# A minibinder for an N-acetyltransferase domain-containing protein

The target is an N-acetyltransferase domain-containing protein from Eubacteriales.

Target sequence: MECIIEKNPSEYTINQIVSIAHDYTKDYFTTNVPEDTRIDLMFQRTIYLKKQEEIISFINFTCMDGTLQIMLMATKRTYGNRGYGKKLMLNFFEHIRQLGFSQVEVYTVPPKSKPIYKATLDFYKYMGFEIIKEYTELWESGAIQLRANI

Starting binder sequence: YSEEEIEGMLRYLVRQTRQVLVRRGHKGLSEEEQEKIKKKMRDEIARADKDVSKIVRKAVEDVLASGSSGSSVSDDDRR

The predicted pose of the binder on its target:
């Protein structure tokens, strides 16, 4: 199991990440997310866990208005609930700490708008994220701003 | 860049700008405002491409004369 950090990843890597995102359009993501993810990877960095040739879990991230932000995170559904999300997040924290960041943010959907996101919110809280603010204007379903000190 | 790639880049930039504005306490962008921003960005891209072409042409001419430049993931749910 390798942890890899890339800017401008190969088409092979991009296709796997987009495929994971596509699988989540069944329940979590809006239908635009896979194509948006492909575009995002032209400009953002990605960190991912890889087993042989298979990408298991990824975080796409960038600096937004001076703040480091997770833009999208997913673990391949068949590898869910096995600690890969936590493993990836800990590697990510170490990486961005080495880059000199002391905080990271992520936005997620409020569970009151879409209950399936309760697990996502619980995961971020488990990893040390705290709720900072809720927005009604960012996403149609709303958005919760979360922050972790690292 | 193809027309499709340019449109994707414009969508990306508008998504990022909207998130920054909302995070800073501004209202989001209406669809009309988003389209105006996209149009302005397309015009600036076209101008920059023209400027680069002029720079390249001048450089070639000079050489030859001498004997030679964090959302946002989508408009809705999550992440």
């Amino acid at each position: 199991m390798e942890c890899i950090i890339e800017k401008n990843p190969s088409e092979y890597t991009i296709n796997q990440i987009v495929s994971i995102a596509h699988d989540y359009t069944k329940d979590y993501f809006t239908t635009n997310v896979p194509e948006d993810t492909r575009i995002d990877l032209m400009f953002q960095r990605t960190i991912y866990l890889k087993k042989q040739e298979e990408i298991i879990s990824f975080i796409n991230f960038t600096c937004m208005d001076g703040t480091l932000q997770i833009m999208l995170m997913a673990t391949k559904r068949t590898y869910g609930n096995r600690g890969y999300g936590k493993k990836l997040m800990l590697n990510f924290f170490e990486h961005i700490r080495q880059l000199g960041f002391s905080q990271v943010e992520v936005y997620t959907v409020p569970p009151k708008s879409k209950p399936i996101y309760k697990a996502t919110l619980d995961f971020y809280k488990y990893m040390g994220f705290e709720i900072i603010k809720e927005y009604t204007e960012l996403w149609e379903s709303g958005a919760i701003q979360l922050r972790a000190n690292i | 860049y193809s027309e499709e790639e340019i449109e994707g880049m414009l969508r990306y930039l508008v998504r990022q700008t909207r998130q920054v504005l909302v995070r800073r306490g501004h209202k989001g962008l209406s669809e009309e405002e988003q389209e105006k921003i996209k149009k302005k960005m397309r015009d600036e891209i076209a101008r920059a491409d023209k400027d680069v072409s002029k720079i390249v042409r001048k450089a070639v001419e000079d050489v030859l004369a001498s004997g030679s430049s964090g959302s946002s993931v989508s408009d809705d749910d999550r992440r």

Nothing here is measured: the structures and the effects on binding are all computed predictions.

## The first helix near target L138

The first candidate carries R18A/V22F in the binder's first helix. In the starting design, R18 hydrogen-bonds to the backbone of target E137 and L138, and V22 rests against target Y135 and L138. The variant is predicted to bind less avidly, so the starting design remains the parent, the best design so far. The variant cannot be placed reliably on the target. Lost hydrogen bonds or crowding by the phenyl ring could each be responsible.

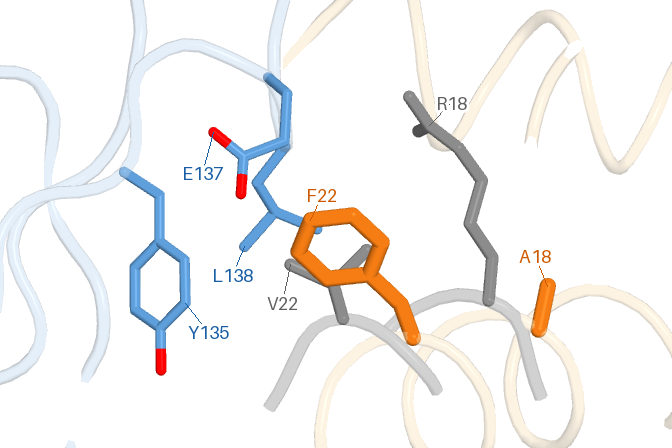
R18A/V22F beside target Y135, E137 and L138, with old side chains gray, new ones orange and target residues blue. Only one of the repeated predictions is pictured each time, with dashes for its possible hydrogen bonds; the text counts only contacts that most of the models share.

## The C-terminal tail and the first helix

S69T adds a methyl group to a serine in the binder's tail that has no lasting target contact. The sequence containing it is predicted to bind about as tightly as the parent. The binder settles differently, but threonine also finds no partner.

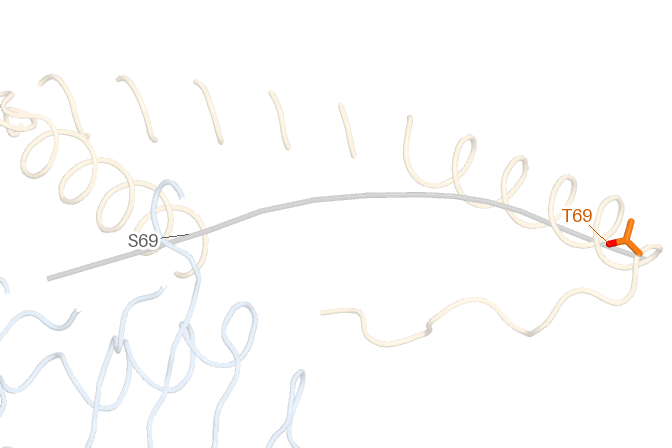
S69T, with the parent superposed on the new pose and no target residue nearby.

S72R replaces a tail serine that grazes target M71 and W139. The modelled interaction is preserved. In the altered pose, arginine only brushes target M64, apparently trading one marginal contact for another.

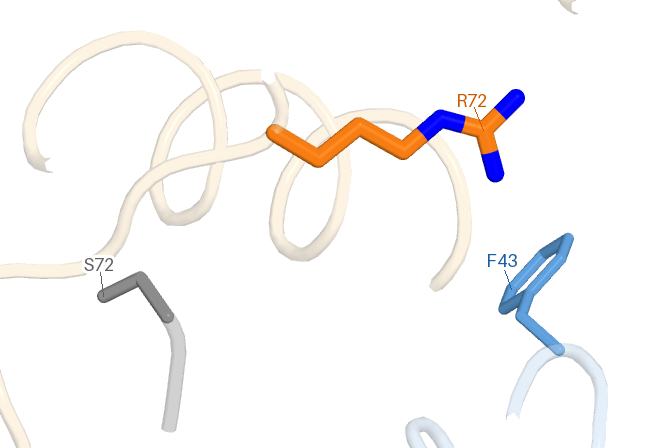
S72R with target F43, the parent superposed on the new pose.

D76H/R78T removes two opposite charges from the tail, neither steadily engaged with the target. It appears to have no effect on predicted binding. The binder moves, yet both positions remain free.

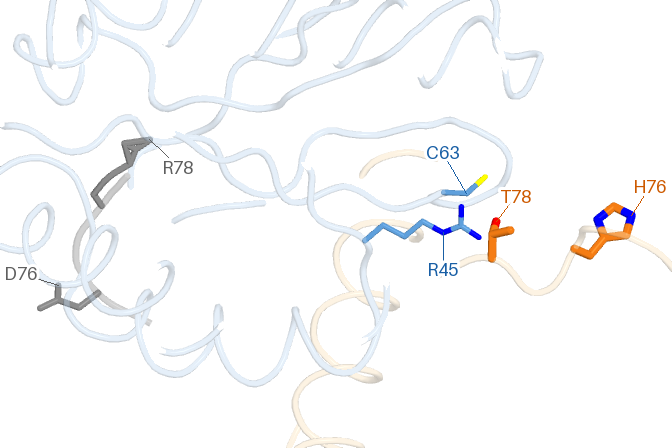
D76H/R78T with target R45 and C63, the parent superposed on the new pose.

R78W puts a large aromatic ring in place of the same unengaged arginine. Computed affinity turns out essentially unchanged. Despite a change of pose, tryptophan finds no stable resting place on the target.

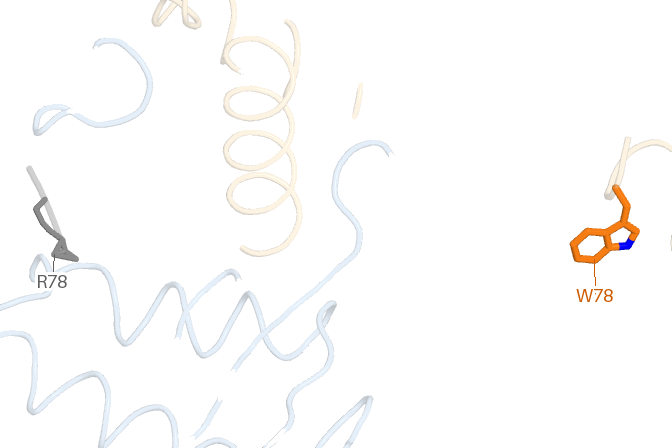
R78W, with the parent superposed on the new pose and no target residue nearby.

D77M/R79I makes two more tail residues hydrophobic, neither of which has a regular partner. The variant is expected to bind about as well as the parent. The binder repositions without either side chain taking hold, suggesting that hydrophobicity alone does not anchor this tail.

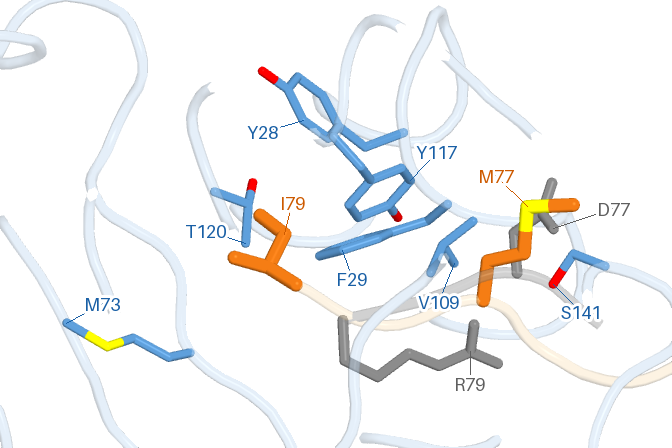
D77M/R79I amid target residues including F29, M73 and Y117.

R11Q/R78M alters first-helix R11, which skims target E35, D36 and I39, along with the free R78. This sequence is modelled to bind with much the same tightness. In a changed pose, Q11 skims only target I39 and M78 stays unattached, so little seems to be at stake at either position in this parent.

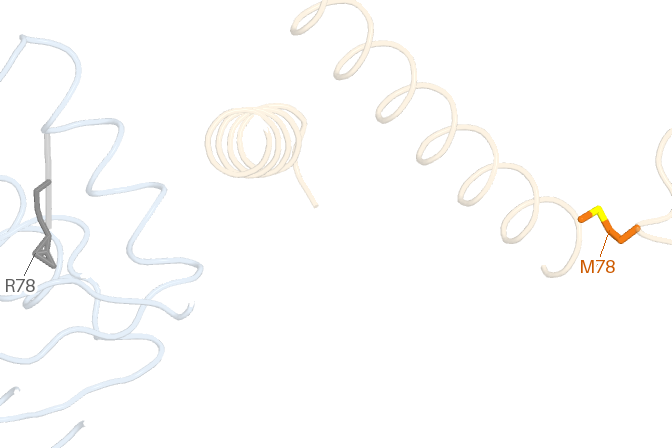
R78M, with the parent superposed on the new pose and no target residue nearby.

M9F/D75E changes first-helix M9, which lies against target F43, and lengthens an unpartnered acid in the tail. The predicted interaction is preserved. Although the binder moves, F9 still meets target F43, which appears to accept either hydrophobic partner. Binder E75 remains free.

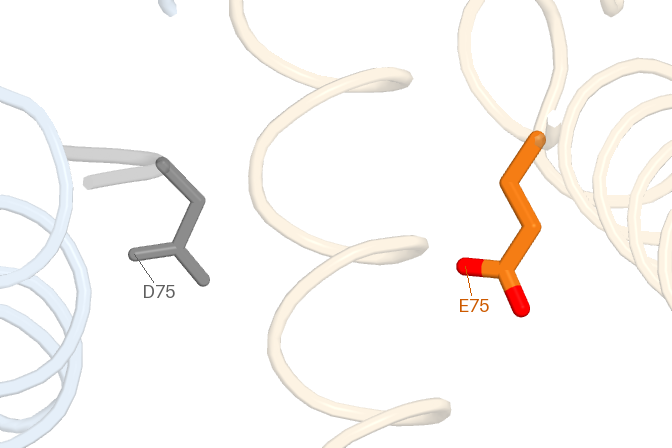
D75E, with the parent superposed on the new pose and no target residue nearby.

Y12S removes a first-helix ring that lies across target I39, D40 and F43. It appears to impair binding in the prediction, and no dependable bound arrangement emerges. Serine keeps a hydroxyl but is probably too small and polar to cover the target's isoleucine and phenylalanine.

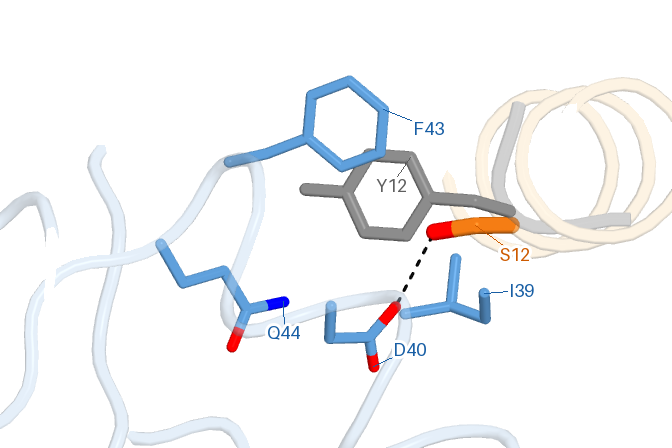
Y12S beside target I39, D40, F43 and Q44.

Q19Y/D77Y replaces first-helix Q19, which contacts target M64 and L138, and the unengaged D77 in the tail. Predicted affinity turns out about the same. In a new pose, Y19 meets target Q69, M71, Y107, L138 and W139, while Y77 reaches target V33. Binder R23 exchanges its salt bridge to target E105 for a hydrogen bond to target Q69. Gains and losses may cancel, and the starting design is still the parent.

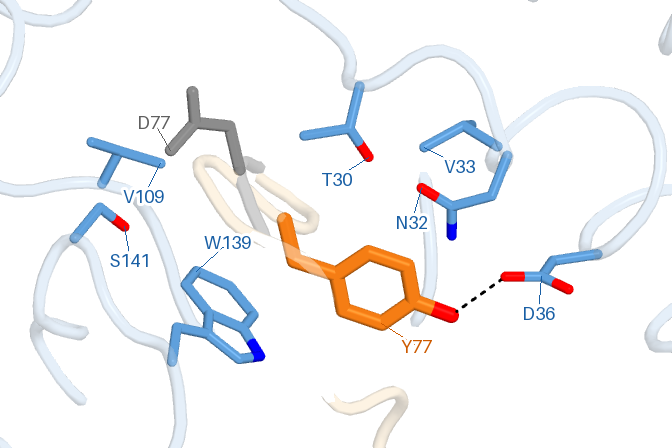
D77Y among target residues including T30, V33 and W139.

## The helices and the tail's partners

I6K/K39E places a positive charge in the first helix and reverses one in the second, at positions with no steady hold on the target. The variant is predicted to bind far more avidly and becomes the parent. Neither new residue engages the target, but the binder resettles and V52, in its third helix, now meets target F43. An indirect effect on how the helices sit is plausible, though the contacts neither establish the cause nor separate the two substitutions.

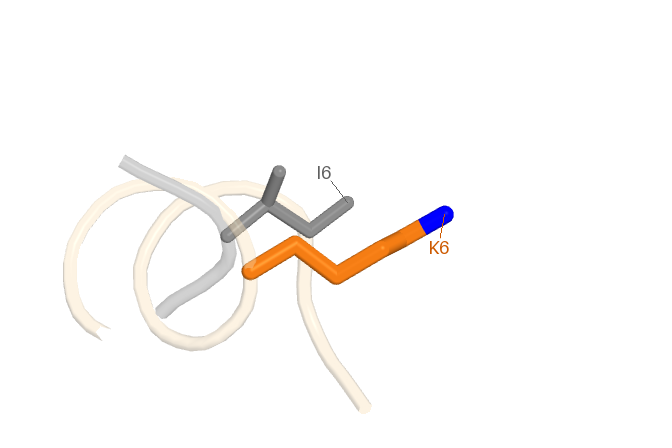
I6K, with no target residue close enough to draw.

R11H replaces an arginine that, in this new parent, forms a salt bridge with target E35. The resulting sequence is predicted to bind more loosely. H11 hydrogen-bonds to target D36, while binder R15 loses its salt bridge to that residue and binder M9 loses contact with target M42. Short, mostly neutral histidine probably suits this acidic patch less well. The earlier tolerance of glutamine fits, since that parent has no such bridge from R11 to lose.

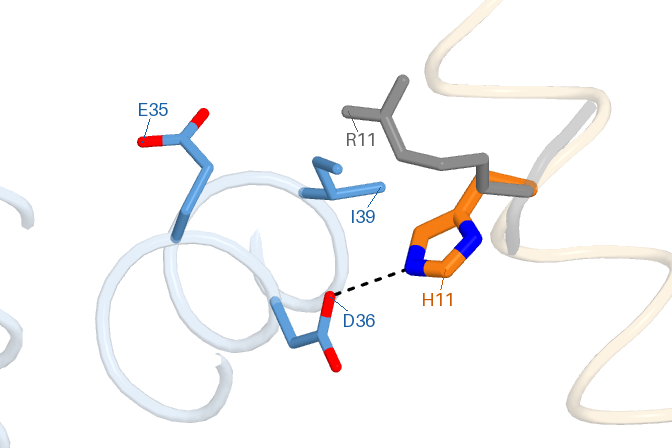
R11H beside target E35, D36 and I39.

S74A changes a tail serine whose backbone hydrogen-bonds to the backbone of target E140. The computed interaction is preserved. Alanine instead leans on target W139, and the first helix adjusts, with Q19 reaching target Y107 and R18 losing its bond to target L138. These exchanges seem to balance, and the parent is kept.

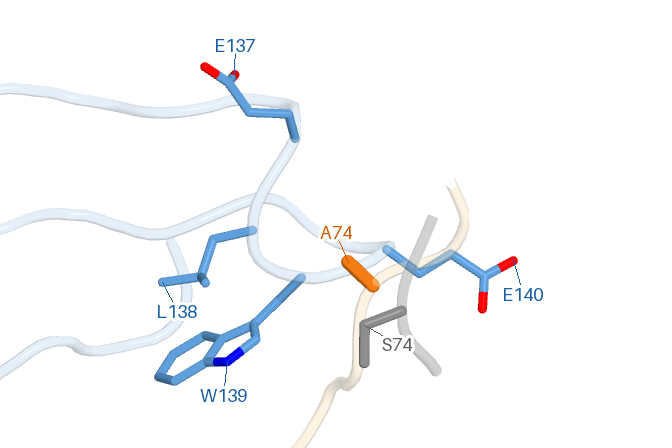
S74A beside target E137, L138, W139 and E140.

R15F/D76E alters both helix and tail. Binder R15 forms salt bridges with target D36 and D40, while binder D76 hydrogen-bonds to target T30 and N32 and sits near target D36. The pair appears to impair predicted binding severely. F15 merely grazes target M71 and W139, and E76 touches target T30 without the hydrogen bonds, close to the like charge of target E140. A phenyl ring cannot replace arginine's charge pairing, although the tail substitution may share the blame.

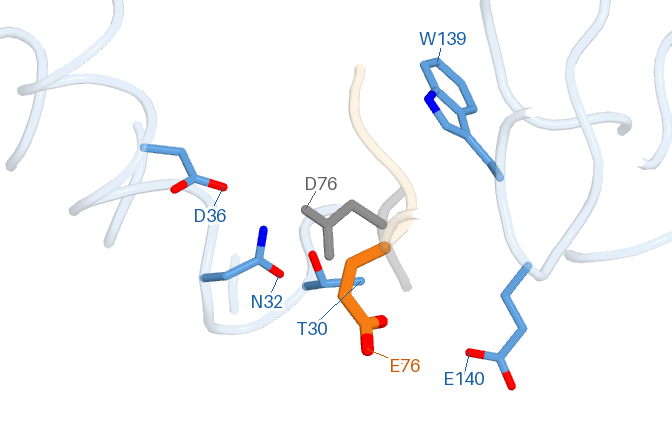
D76E among target T30, N32, D36, W139 and E140.

R18Y/R79H replaces two binder arginines. R18 hydrogen-bonds to the backbone of target E137 and L138, and the terminal R79 shares a backbone hydrogen bond with target M73. Modelled affinity turns out much lower. Y18 lies against target E137 and L138 but bonds only to the former, H79 comes free, and in the new pose binder R15 loses its bridge to target D36. The cost probably reflects several lost polar contacts and cannot be assigned to one substitution.

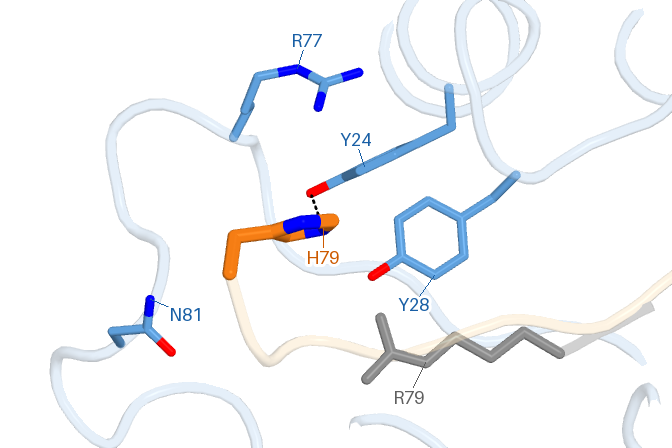
R79H with target Y24, Y28, R77 and N81, the parent superposed on the new pose.

Y1R/S74D changes the binder's first residue, which rests on target M42, and the serine whose backbone pairs with target E140. The variant is expected to bind less avidly. R1 has no lasting partner, and D74 only brushes target W139. Since alanine is tolerated at position 74, losing the aromatic contact or adding an acid near target E140 seems a likelier cause than losing serine itself.

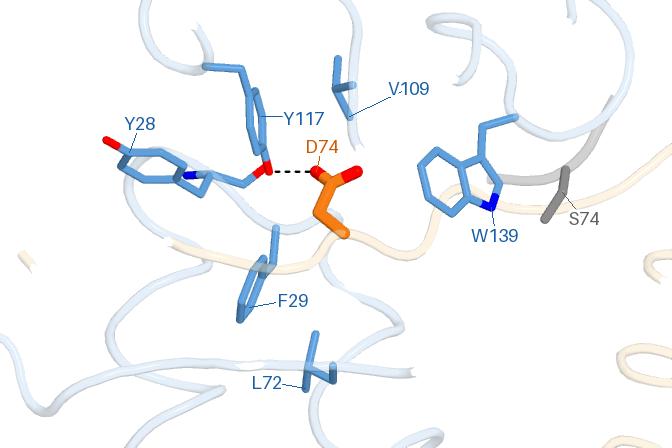
S74D with target residues including F29, Y117 and W139, the parent superposed on the new pose.

## Around target F43 and T30

V52A/R78K trims the third-helix valine that contacts target F43 and replaces tail R78, which in this parent pairs with target D40, bonds to the backbone of target M71 and lies against target W139. This sequence is predicted to bind with similar tightness, and the parent is retained. A52 still reaches target F43, while K78 keeps the W139 contact and bonds through its backbone to target Y117. Both substitutions may be conservative enough to preserve the fit.

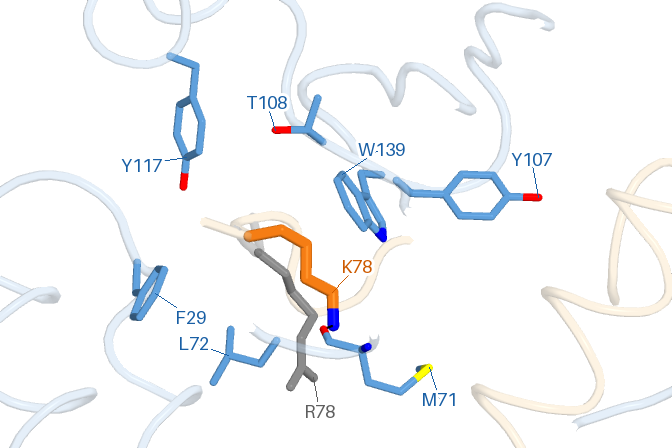
R78K among target residues including M71, Y117 and W139.

A46L enlarges a second-helix alanine that has no consistent target contact. The modelled interaction is strengthened, and this candidate becomes the parent. Leucine does not engage the target either, but its neighbour I45 now meets target F43. The larger side chain may adjust the binder's own packing so that I45 is better presented.

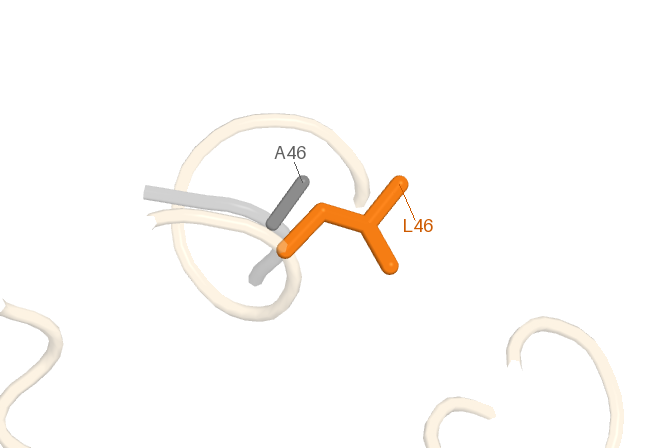
A46L, with no target residue close enough to draw.

D75R reverses the charge of a tail residue that sits against target T30. It appears to have no effect on predicted binding and is not carried forward. Arginine lightly touches target T30 and E140, while binder Q19 gains a hydrogen bond to target Q69 and binder R18 loses one to target L138. Charge at this position seems to matter little.

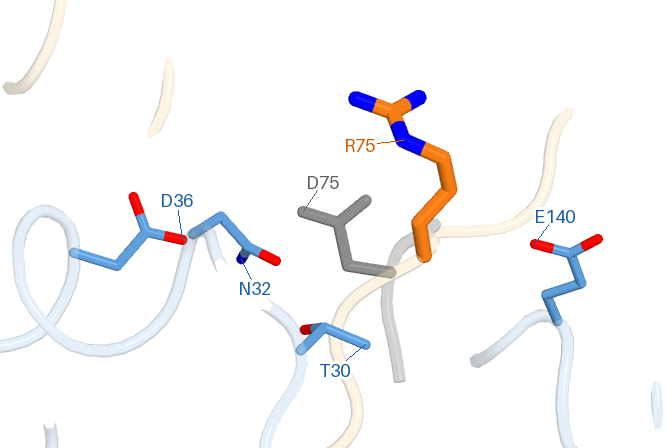
D75R beside target T30, N32, D36 and E140.

## The interface as a whole

The best design carries I6K/K39E/A46L. It is predicted to bind far better than the starting design, with a confidently modelled interface.

Final binder sequence: YSEEEKEGMLRYLVRQTRQVLVRRGHKGLSEEEQEKIKEKMRDEILRADKDVSKIVRKAVEDVLASGSSGSSVSDDDRR

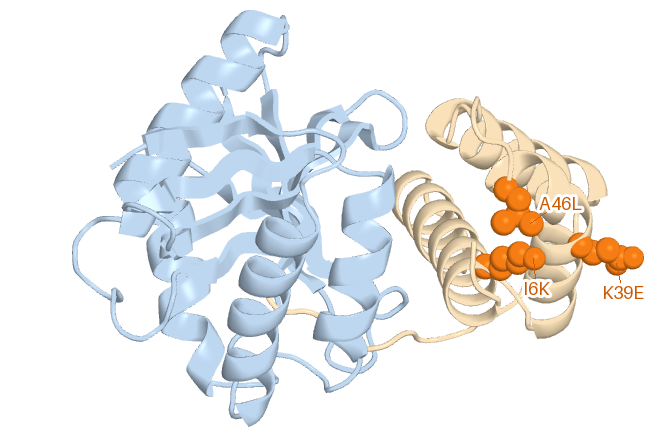
The final complex, with the target pale blue, the binder pale orange and the I6K/K39E/A46L side chains as orange spheres.

The predictions favor a binder whose first helix carries the interface. A large ring at position 12, tyrosine here, covers target I39 and F43, and hydrophobic side chains at binder positions 9, 45 and 52 gather around that same phenylalanine. Arginines suit the target's acids, with binder R15 facing D36 and D40, R23 facing E105 and R24 facing D65. Binder R18 and V22 supply a hydrogen-bond donor and a compact hydrophobic group to the region around target L138. Support for positions 15, 18 and 22 comes from paired substitutions, and for 23 and 24 from modelled contacts alone.

The predictions disfavor serine at position 12, histidine at 11, and the tested pairs that remove binder R15, R18 or Y1. Substitutions confined to the tail bring no gain. The predicted improvements instead come from helical positions outside the contact surface, K6 with E39 and then L46, each time accompanied by more of the binder reaching target F43.